Client: An arginine juts from a helix of my target, a virulence associated protein from Bacillales, and meets aspartates near the start of my 67-residue minibinder.

The target sequence is: MNIHSLKNEISQVDGWYHKLIFIVDRNEQFHTRIPLLDDYEKVNVNRVLSEGLISVPKQKYPMYIDELLEKVLKSKENIYILQHNDILFDPVLQTNPVRLLENLSKTYKLIVEWPGRYVDGRLIYAEYGHPEYFVSGDFEGKVYIK

The starting binder is: DEMDEDVLKQAKEFFEASRKGGKVDEEELIAVAKKLAKKYNFDERVMIFYFVSTVKKFMAKYGMRFN

Structure prediction before any mutation:
């Protein structure tokens, strides 16, 4: 897989219905840098939601996640790199991470650093049996493996 | 952001120490978060939430849980 292919997908993303690219690291690196992405605005999802959810009762968390993220996704013209997305998999949020990202990507251009694996067409987070375990083989957007 | 990078570093160090010891010391977890909040003049309650969430990412990767 090469950086030219990712650059090409980014150049076409504005025309997609779901403007969504998942970046998956074969080595599952927590902080993996792709220099091509340095120029795009970064969103620390863990920090945004930690700041926004502290005053929300836990049972209401799923009602506020979209709104909290949209407060930092200010421009439809910008491409946003969503980093540290692990919080989305916490069961207490009662949210399907892939469906959330797909819905947002109809409006915003999103490059999502996927914090897990991509195997046989499936996005995977955590391990079977863990409370945060998540698998999706039915998702929109493109996958780039680095 | 210097604070975000330090949070990640401290969370990784805390996780690795916990894995070596076989358990998560919740009092120590909160204590580290409080020190980070003080160091960066950041809201203590938010930092506890943020730091706990950050430590959980390492736990999910290696299959470790809070007791």
């Amino acid at each position: 897989m090469n950086i030219h292919s990712l650059k090409n997908e980014i150049s076409q993303v504005d025309g997609w219905y779901h403007k969504l690219i998942f970046i998956v690291d074969r080595n599952e690196q927590f902080h993996t840098r792709i220099p091509l992405l340095d120029d795009y605005e970064k969103v620390n999802v863990n920090r945004v939601l930690s700041e926004g959810l502290i005053s929300v009762p836990k049972q209401k968390y799923p009602m506020y996640i979209d709104e909290l993220l949209e407060k930092v996704l200010k421009s439809k013209e910008n491409i946003y790199i969503l980093q540290h997305n692990d919080i989305l998999f916490d069961p207490v949020l009662q949210t399907n991470p892939v469906r959330l990202l797909e819905n947002l990507s109809k409006t915003y251009k999103l490059i999502v650093e996927w914090p897990g694996r991509y195997v046989d067409g499936r996005l995977i987070y955590a391990e079977y049996g863990h409370p945060e375990y998540f698998v999706s083989g039915d998702f929109e957007g493109k996958v780039y493996i680095k | 952001d210097e604070m975000d990078e330090d949070v990640l570093k401290q969370a990784k160090e805390f996780f690795e120490a916990s894995r070596k010891g076989g358990k998560v010391d919740e009092e120590e977890l909160i204590a580290v978060a409080k020190k980070l909040a003080k160091k960066y003049n950041f809201d203590e309650r938010v930092m506890i939430f943020y730091f706990v969430s950050t430590v959980k990412k390492f736990m999910a990767k290696y299959g470790m849980r809070f007791n």

Consultant: That is target Arg47, paired with binder Asp1 and Asp4. Most other contacts come from the binder's third helix, which runs from target Glu51 and Ile54 past Asn46 toward Tyr125. Every structure and binding outcome here is computed, not measured. Each trial is compared with the template, the best design so far.

Client: Suppose p.Asp4Tyr + p.Gly63Ser were present. Would this become a poorer binder?

Consultant: Yes, a poorer one, by prediction. In the first helix, Tyr4 gives up the aspartate's salt bridge to target Arg47 for hydrogen bonds to Arg47 and Glu51. Ser63, in the tail, only grazes the target, and binder Phe42 loses touch with Glu51. The lost charge pair may matter, but the edits cannot be separated.

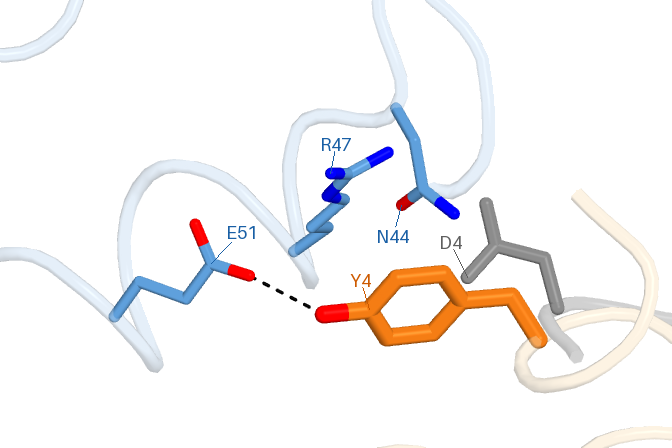
The edit p.Asp4Tyr near target Asn44, Arg47 and Glu51, with the old side chain gray, the new one orange and target residues blue. Dashes in these pictures mark polar contacts in a single prediction; the description keeps to bonds found in a majority of the models.

Client: What happens to binding if we go with p.Phe42Tyr?

Consultant: Predicted binding improves greatly. This loop residue already rests against target Glu51. Tyrosine keeps that contact and adds a hydrogen bond, plausibly because its hydroxyl gives the carboxylate a partner that phenylalanine cannot. Binder Ser53 and Thr54 lose their hydrogen bonds to target Asn46, but the edit still enters the template.

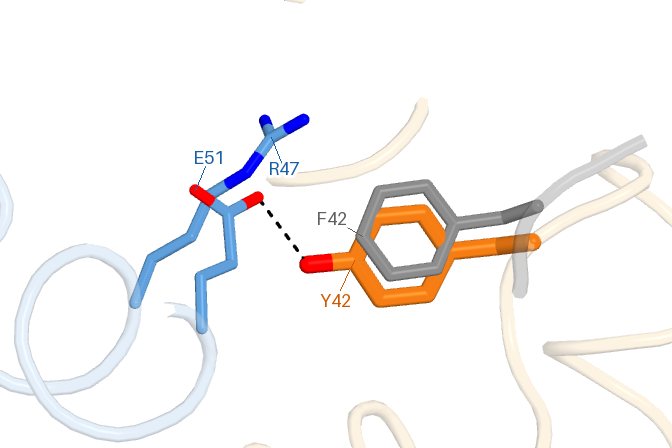
The edit p.Phe42Tyr beside target Arg47 and Glu51.

Client: Characterise the effect of p.Tyr50Phe + p.Lys61Arg on binding.

Consultant: Unfavourable: modelled binding suffers. Both sit in the third helix. Phe50 stays against target Asn46 and Arg47 but cannot hydrogen-bond to Asn44. Arg61 reaches the target's Asn27 backbone and Phe30, where lysine made only glancing contact, while binder Lys57 loses target His84. Either edit could be responsible.

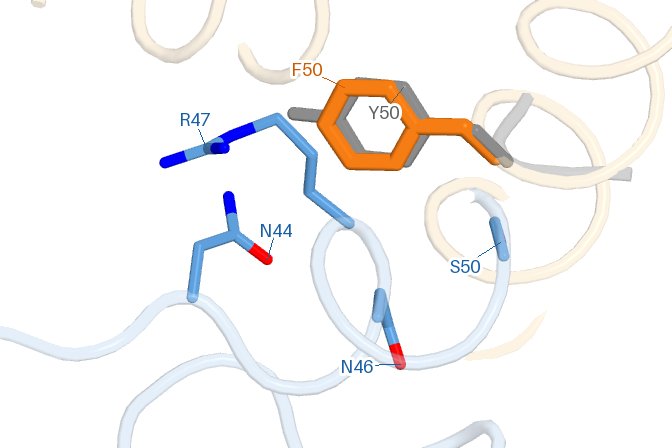
The edit p.Tyr50Phe among target Asn44, Asn46, Arg47 and Ser50.

Client: Would p.Tyr62Asn make it a poorer binder?

Consultant: No, it is predicted to be about as good as before. Neither residue makes lasting contact with the target from this end of the third helix. Elsewhere, hydrogen bonds to target Asn46 return and contacts with Ser50 and Ile87 fade, with no evident net effect.

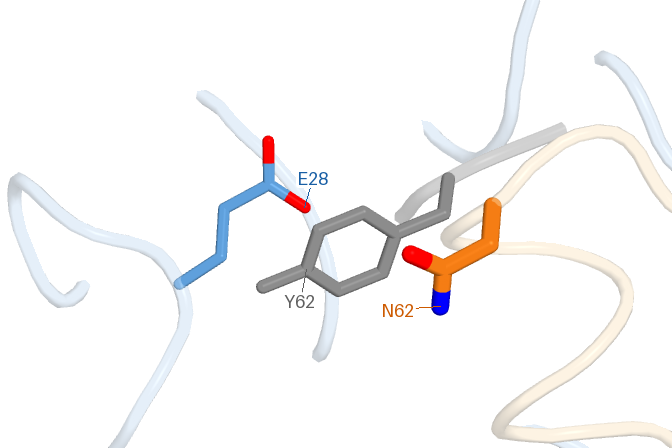
The edit p.Tyr62Asn with target Glu28.

Client: What happens with p.Asp1Tyr + p.Lys12Arg?

Consultant: Predicted binding gets weaker. Asp1 forms a salt bridge with target Arg47, whereas Tyr1 finds no stable partner. Position 12, in the first helix, stays off the target with either side chain. The first edit looks the likelier cause, though this trial does not isolate it.

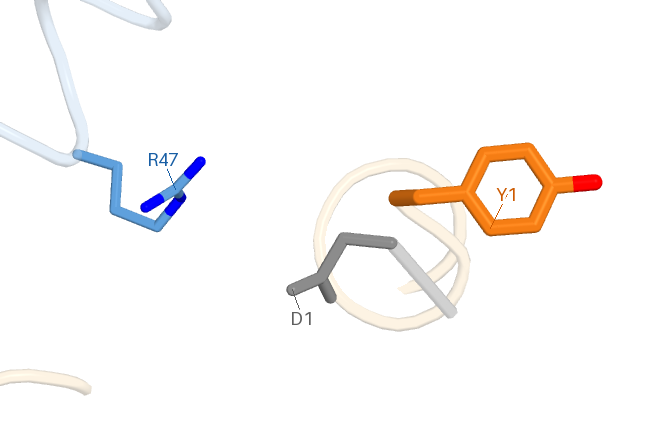
The edit p.Asp1Tyr near target Arg47.

Client: Characterise the effect of p.Met64Gln.

Consultant: Strongly unfavourable in the prediction. The backbone of Met64, in the tail, hydrogen-bonds to target His130, while Gln64 scarcely reaches it. Glutamine has the same backbone, so the effect is presumably indirect: the nonpolar methionine may help hold the tail in position.

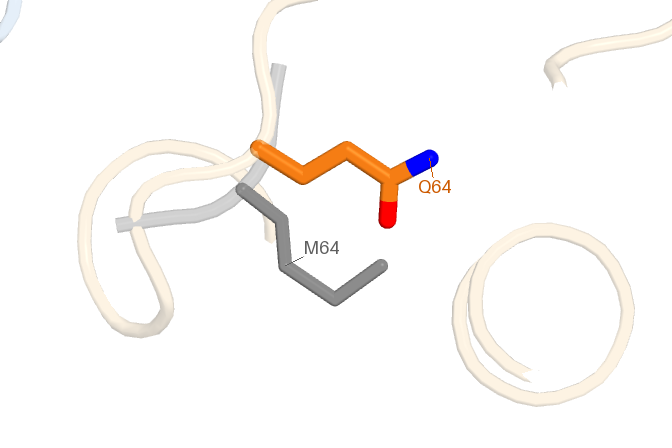
The edit p.Met64Gln, with no target residue near enough to be drawn.

Client: Suppose p.Gly63Asp were present. Would binding be poorer?

Consultant: No, the model has it about as good as before. Gly63 brushes target His130, and Asp63 lies against Glu127. That added contact brings acid next to acid, which may be why it yields no gain.

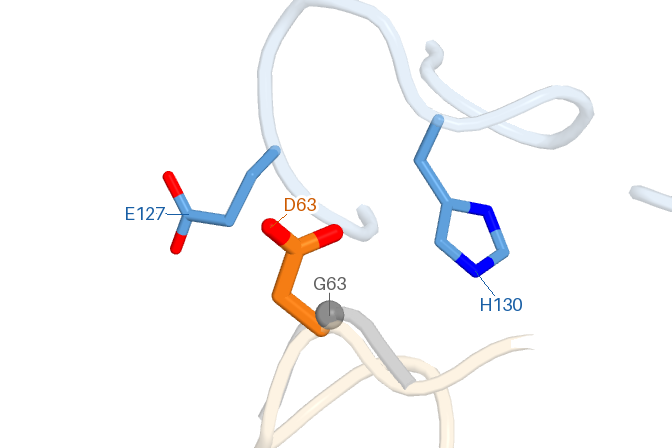
The edit p.Gly63Asp with target Glu127 and His130.

Client: What happens to binding if we go with p.Phe49Met?

Consultant: It is predicted to improve. In the third helix, phenylalanine contacts target Ser50, Tyr61 and Ile87. Methionine keeps Ser50 and Tyr61 but exchanges Ile87 for Leu53, and binder Tyr50 settles against target Asn44. A flexible nonpolar chain may fit this largely hydrophobic patch better than a rigid ring. Met49 joins Tyr42 in the template.

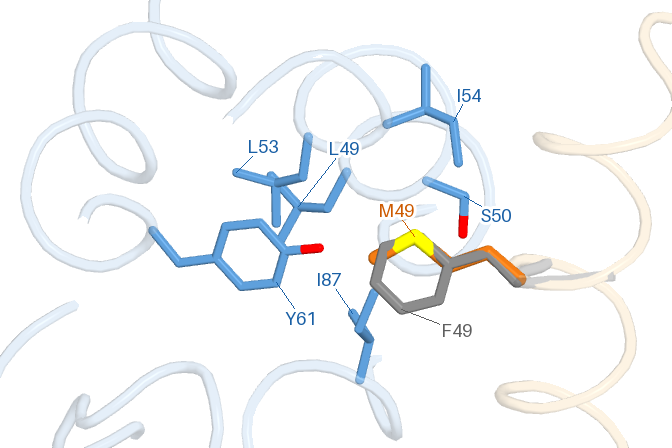
The edit p.Phe49Met among target Ser50, Leu53, Ile54, Tyr61 and Ile87.

Client: How would you characterise p.Ser53Glu + p.Ala60Gly?

Consultant: Neutral: computed binding is essentially unaltered. Ser53 touches target Asn46 and Ile87. Glu53 keeps Ile87 and reaches Asp90, but puts its negative charge near both Asp90 and Glu132. Further along the helix, Gly60 lacks the methyl group that alanine rests on target Tyr125 and Ala126. Both changes look unhelpful, so the contacts do not readily explain the tolerance.

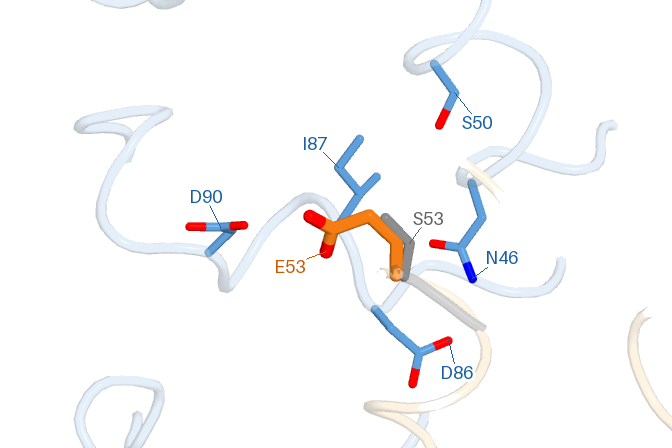
The edit p.Ser53Glu near target Asn46, Asp86, Ile87 and Asp90.

Client: Would p.Arg65Ser make it a poorer binder?

Consultant: No, about as good as before, by prediction. Arg65, in the tail, hydrogen-bonds to the target's Gly129 backbone and lies along His130 and Pro131. Serine loses the bond and only skims those residues, suggesting that the long, charged side chain contributes little overall.

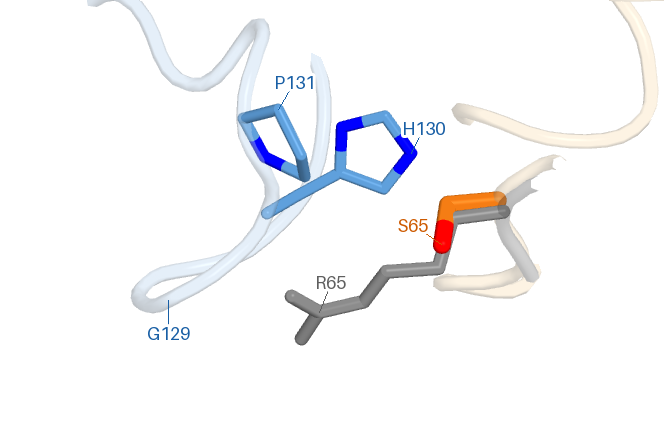
The edit p.Arg65Ser beside target Gly129, His130 and Pro131.

Client: What happens if we go with p.Val46Thr?

Consultant: Nothing really; predicted binding is roughly unchanged. Val46, early in the third helix, touches target Ser50, Glu51 and Ile54. The similarly shaped but more polar threonine lets go of Ile54, while binder Met49 picks it up, perhaps compensating.

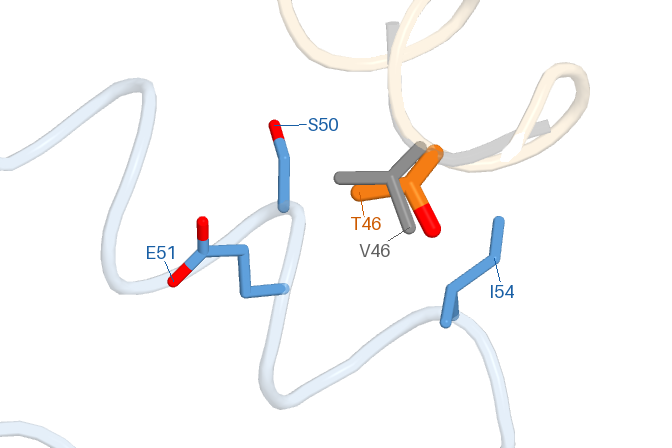
The edit p.Val46Thr against target Ser50, Glu51 and Ile54.

Client: Characterise the effect of p.Ala60Val + p.Arg65Ser.

Consultant: Favourable: modelled binding improves. Val60 meets target Tyr125 and Ala126 as alanine does, but with more nonpolar surface. Ser65 rests against His130 and Pro131 without the bond to Gly129. Since p.Arg65Ser alone is neutral, valine probably supplies the gain, though it may depend on the pairing. Binder Asp1 also loses its salt bridge to Arg47, so that link seems dispensable here. Both edits enter the template.

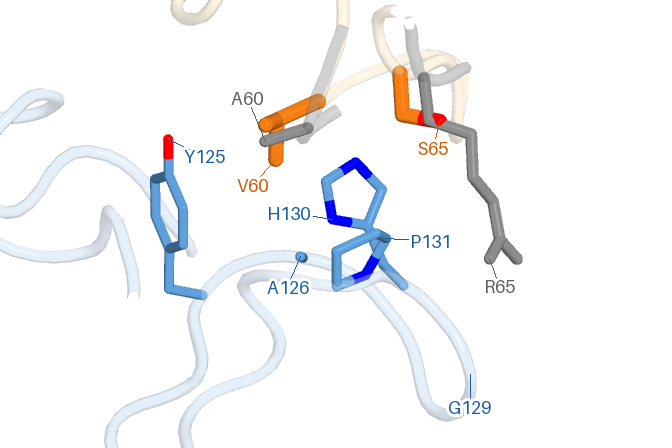
The edits p.Ala60Val + p.Arg65Ser with target Tyr125, Ala126, His130 and Pro131.

Client: Suppose p.Phe15Ala + p.Ser53Ala were present. Would binding be poorer?

Consultant: No, it is expected to be about the same. Position 15, in the first helix, has no lasting target contact either way. Ala53 keeps serine's contacts with target Asn46 and Ile87, so the hydroxyl appears unnecessary. Binder Leu8 slips from target His31 without apparent cost.

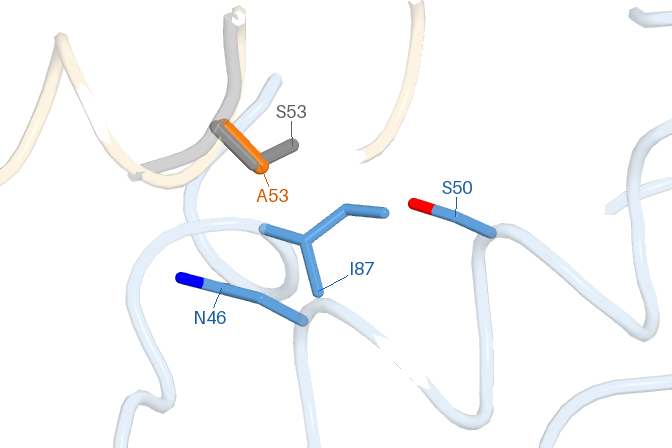
The edit p.Ser53Ala near target Asn46, Ser50 and Ile87.

Client: What happens to binding with p.Lys12Arg + p.Tyr50Leu?

Consultant: The prediction hardly moves. Position 12 again stays clear of the target. Leu50 loses tyrosine's contact and hydrogen bond with target Asn44, but still lies against Asn46 and Arg47 and keeps the backbone bond to Ser50. Binder Asp4 gains a hydrogen bond to Asn44, possibly filling the gap.

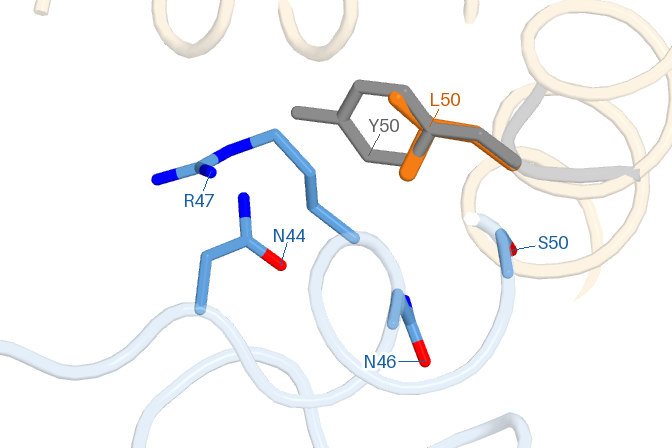
The edit p.Tyr50Leu among target Asn44, Asn46, Arg47 and Ser50.

Client: And how would you characterise p.Tyr50Leu alone?

Consultant: Neutral, as computed. Leucine again covers target Asn46 and Arg47 while Asp4 takes over Asn44. So p.Lys12Arg seems to matter little, and neither ring nor hydroxyl looks essential at binder position 50. That cautions against blaming the earlier p.Tyr50Phe + p.Lys61Arg result on the missing hydroxyl.

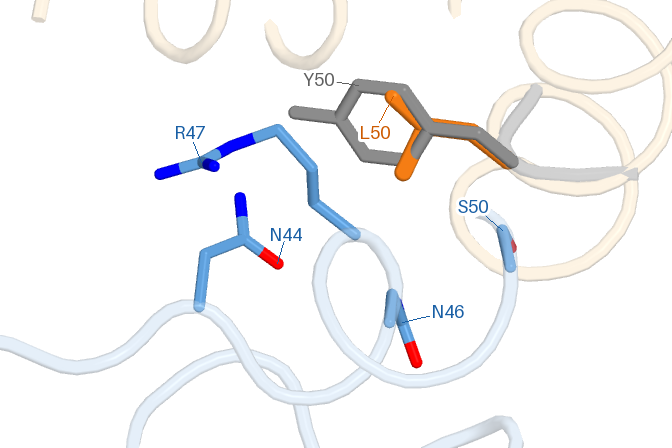
The single edit p.Tyr50Leu with target Asn44, Asn46, Arg47 and Ser50.

Client: Would p.Val46Tyr make it a poorer binder?

Consultant: Yes, a poorer one in the prediction. Tyr46 retains valine's contacts with target Ser50, Glu51 and Ile54 and adds a hydrogen bond to Arg47. However, binder Tyr42 loses Glu51 and bonds to Arg47 instead. The bulky ring probably displaces that valuable pairing, which the new contacts do not make up for.

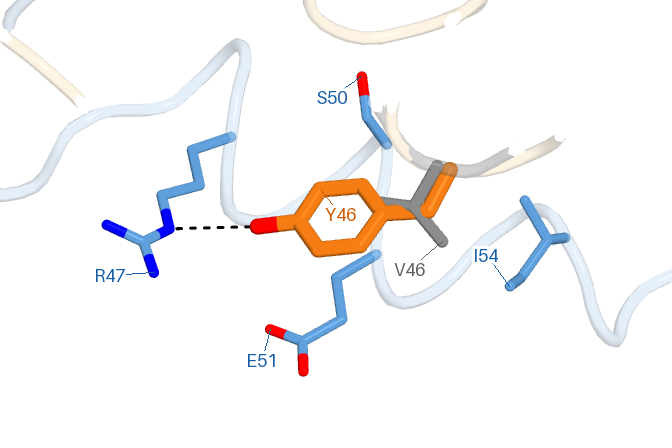
The edit p.Val46Tyr among target Arg47, Ser50, Glu51 and Ile54.

Client: Which design is best overall?

Consultant: The template carrying p.Phe42Tyr + p.Phe49Met + p.Ala60Val + p.Arg65Ser. It is predicted to bind far better than the starting design, with a confidently modelled interface.

Its sequence is: DEMDEDVLKQAKEFFEASRKGGKVDEEELIAVAKKLAKKYNYDERVMIMYFVSTVKKFMVKYGMSFN

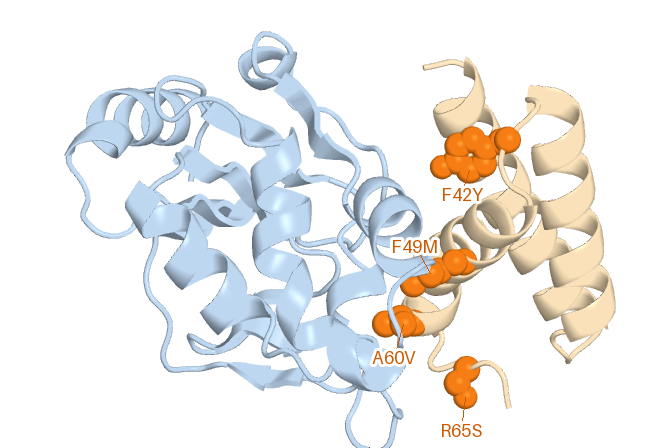
The whole final complex, with the target pale blue, the binder pale orange and side chains that differ from the start as orange spheres.

Client: So what does this target want from a binder?

Consultant: The predictions favour a tyrosine at binder position 42 that hydrogen-bonds to target Glu51, with a compact residue at 46 leaving it room. They favour flexible, nonpolar methionine at 49 against target Leu53 and Tyr61, probably valine at 60 against Tyr125 and Ala126, and methionine at 64, where the backbone meets His130.

Charge pairs complete the modelled interface: binder Asp4 with target Arg47, Lys56 with Asp90 and Glu132, and Lys57 with Asp86, although no trial edits those lysines. Binder position 50 accepts tyrosine or leucine, 53 can be small, and 65 needs no arginine.

The predictions argue against a bulky ring at 46 and glutamine at 64. Tyrosine in place of Asp1 or Asp4, phenylalanine at 50 and arginine at 61 are also suspect, though only from paired edits. Above all, they disfavour adding contacts at the expense of the bond between binder Tyr42 and target Glu51.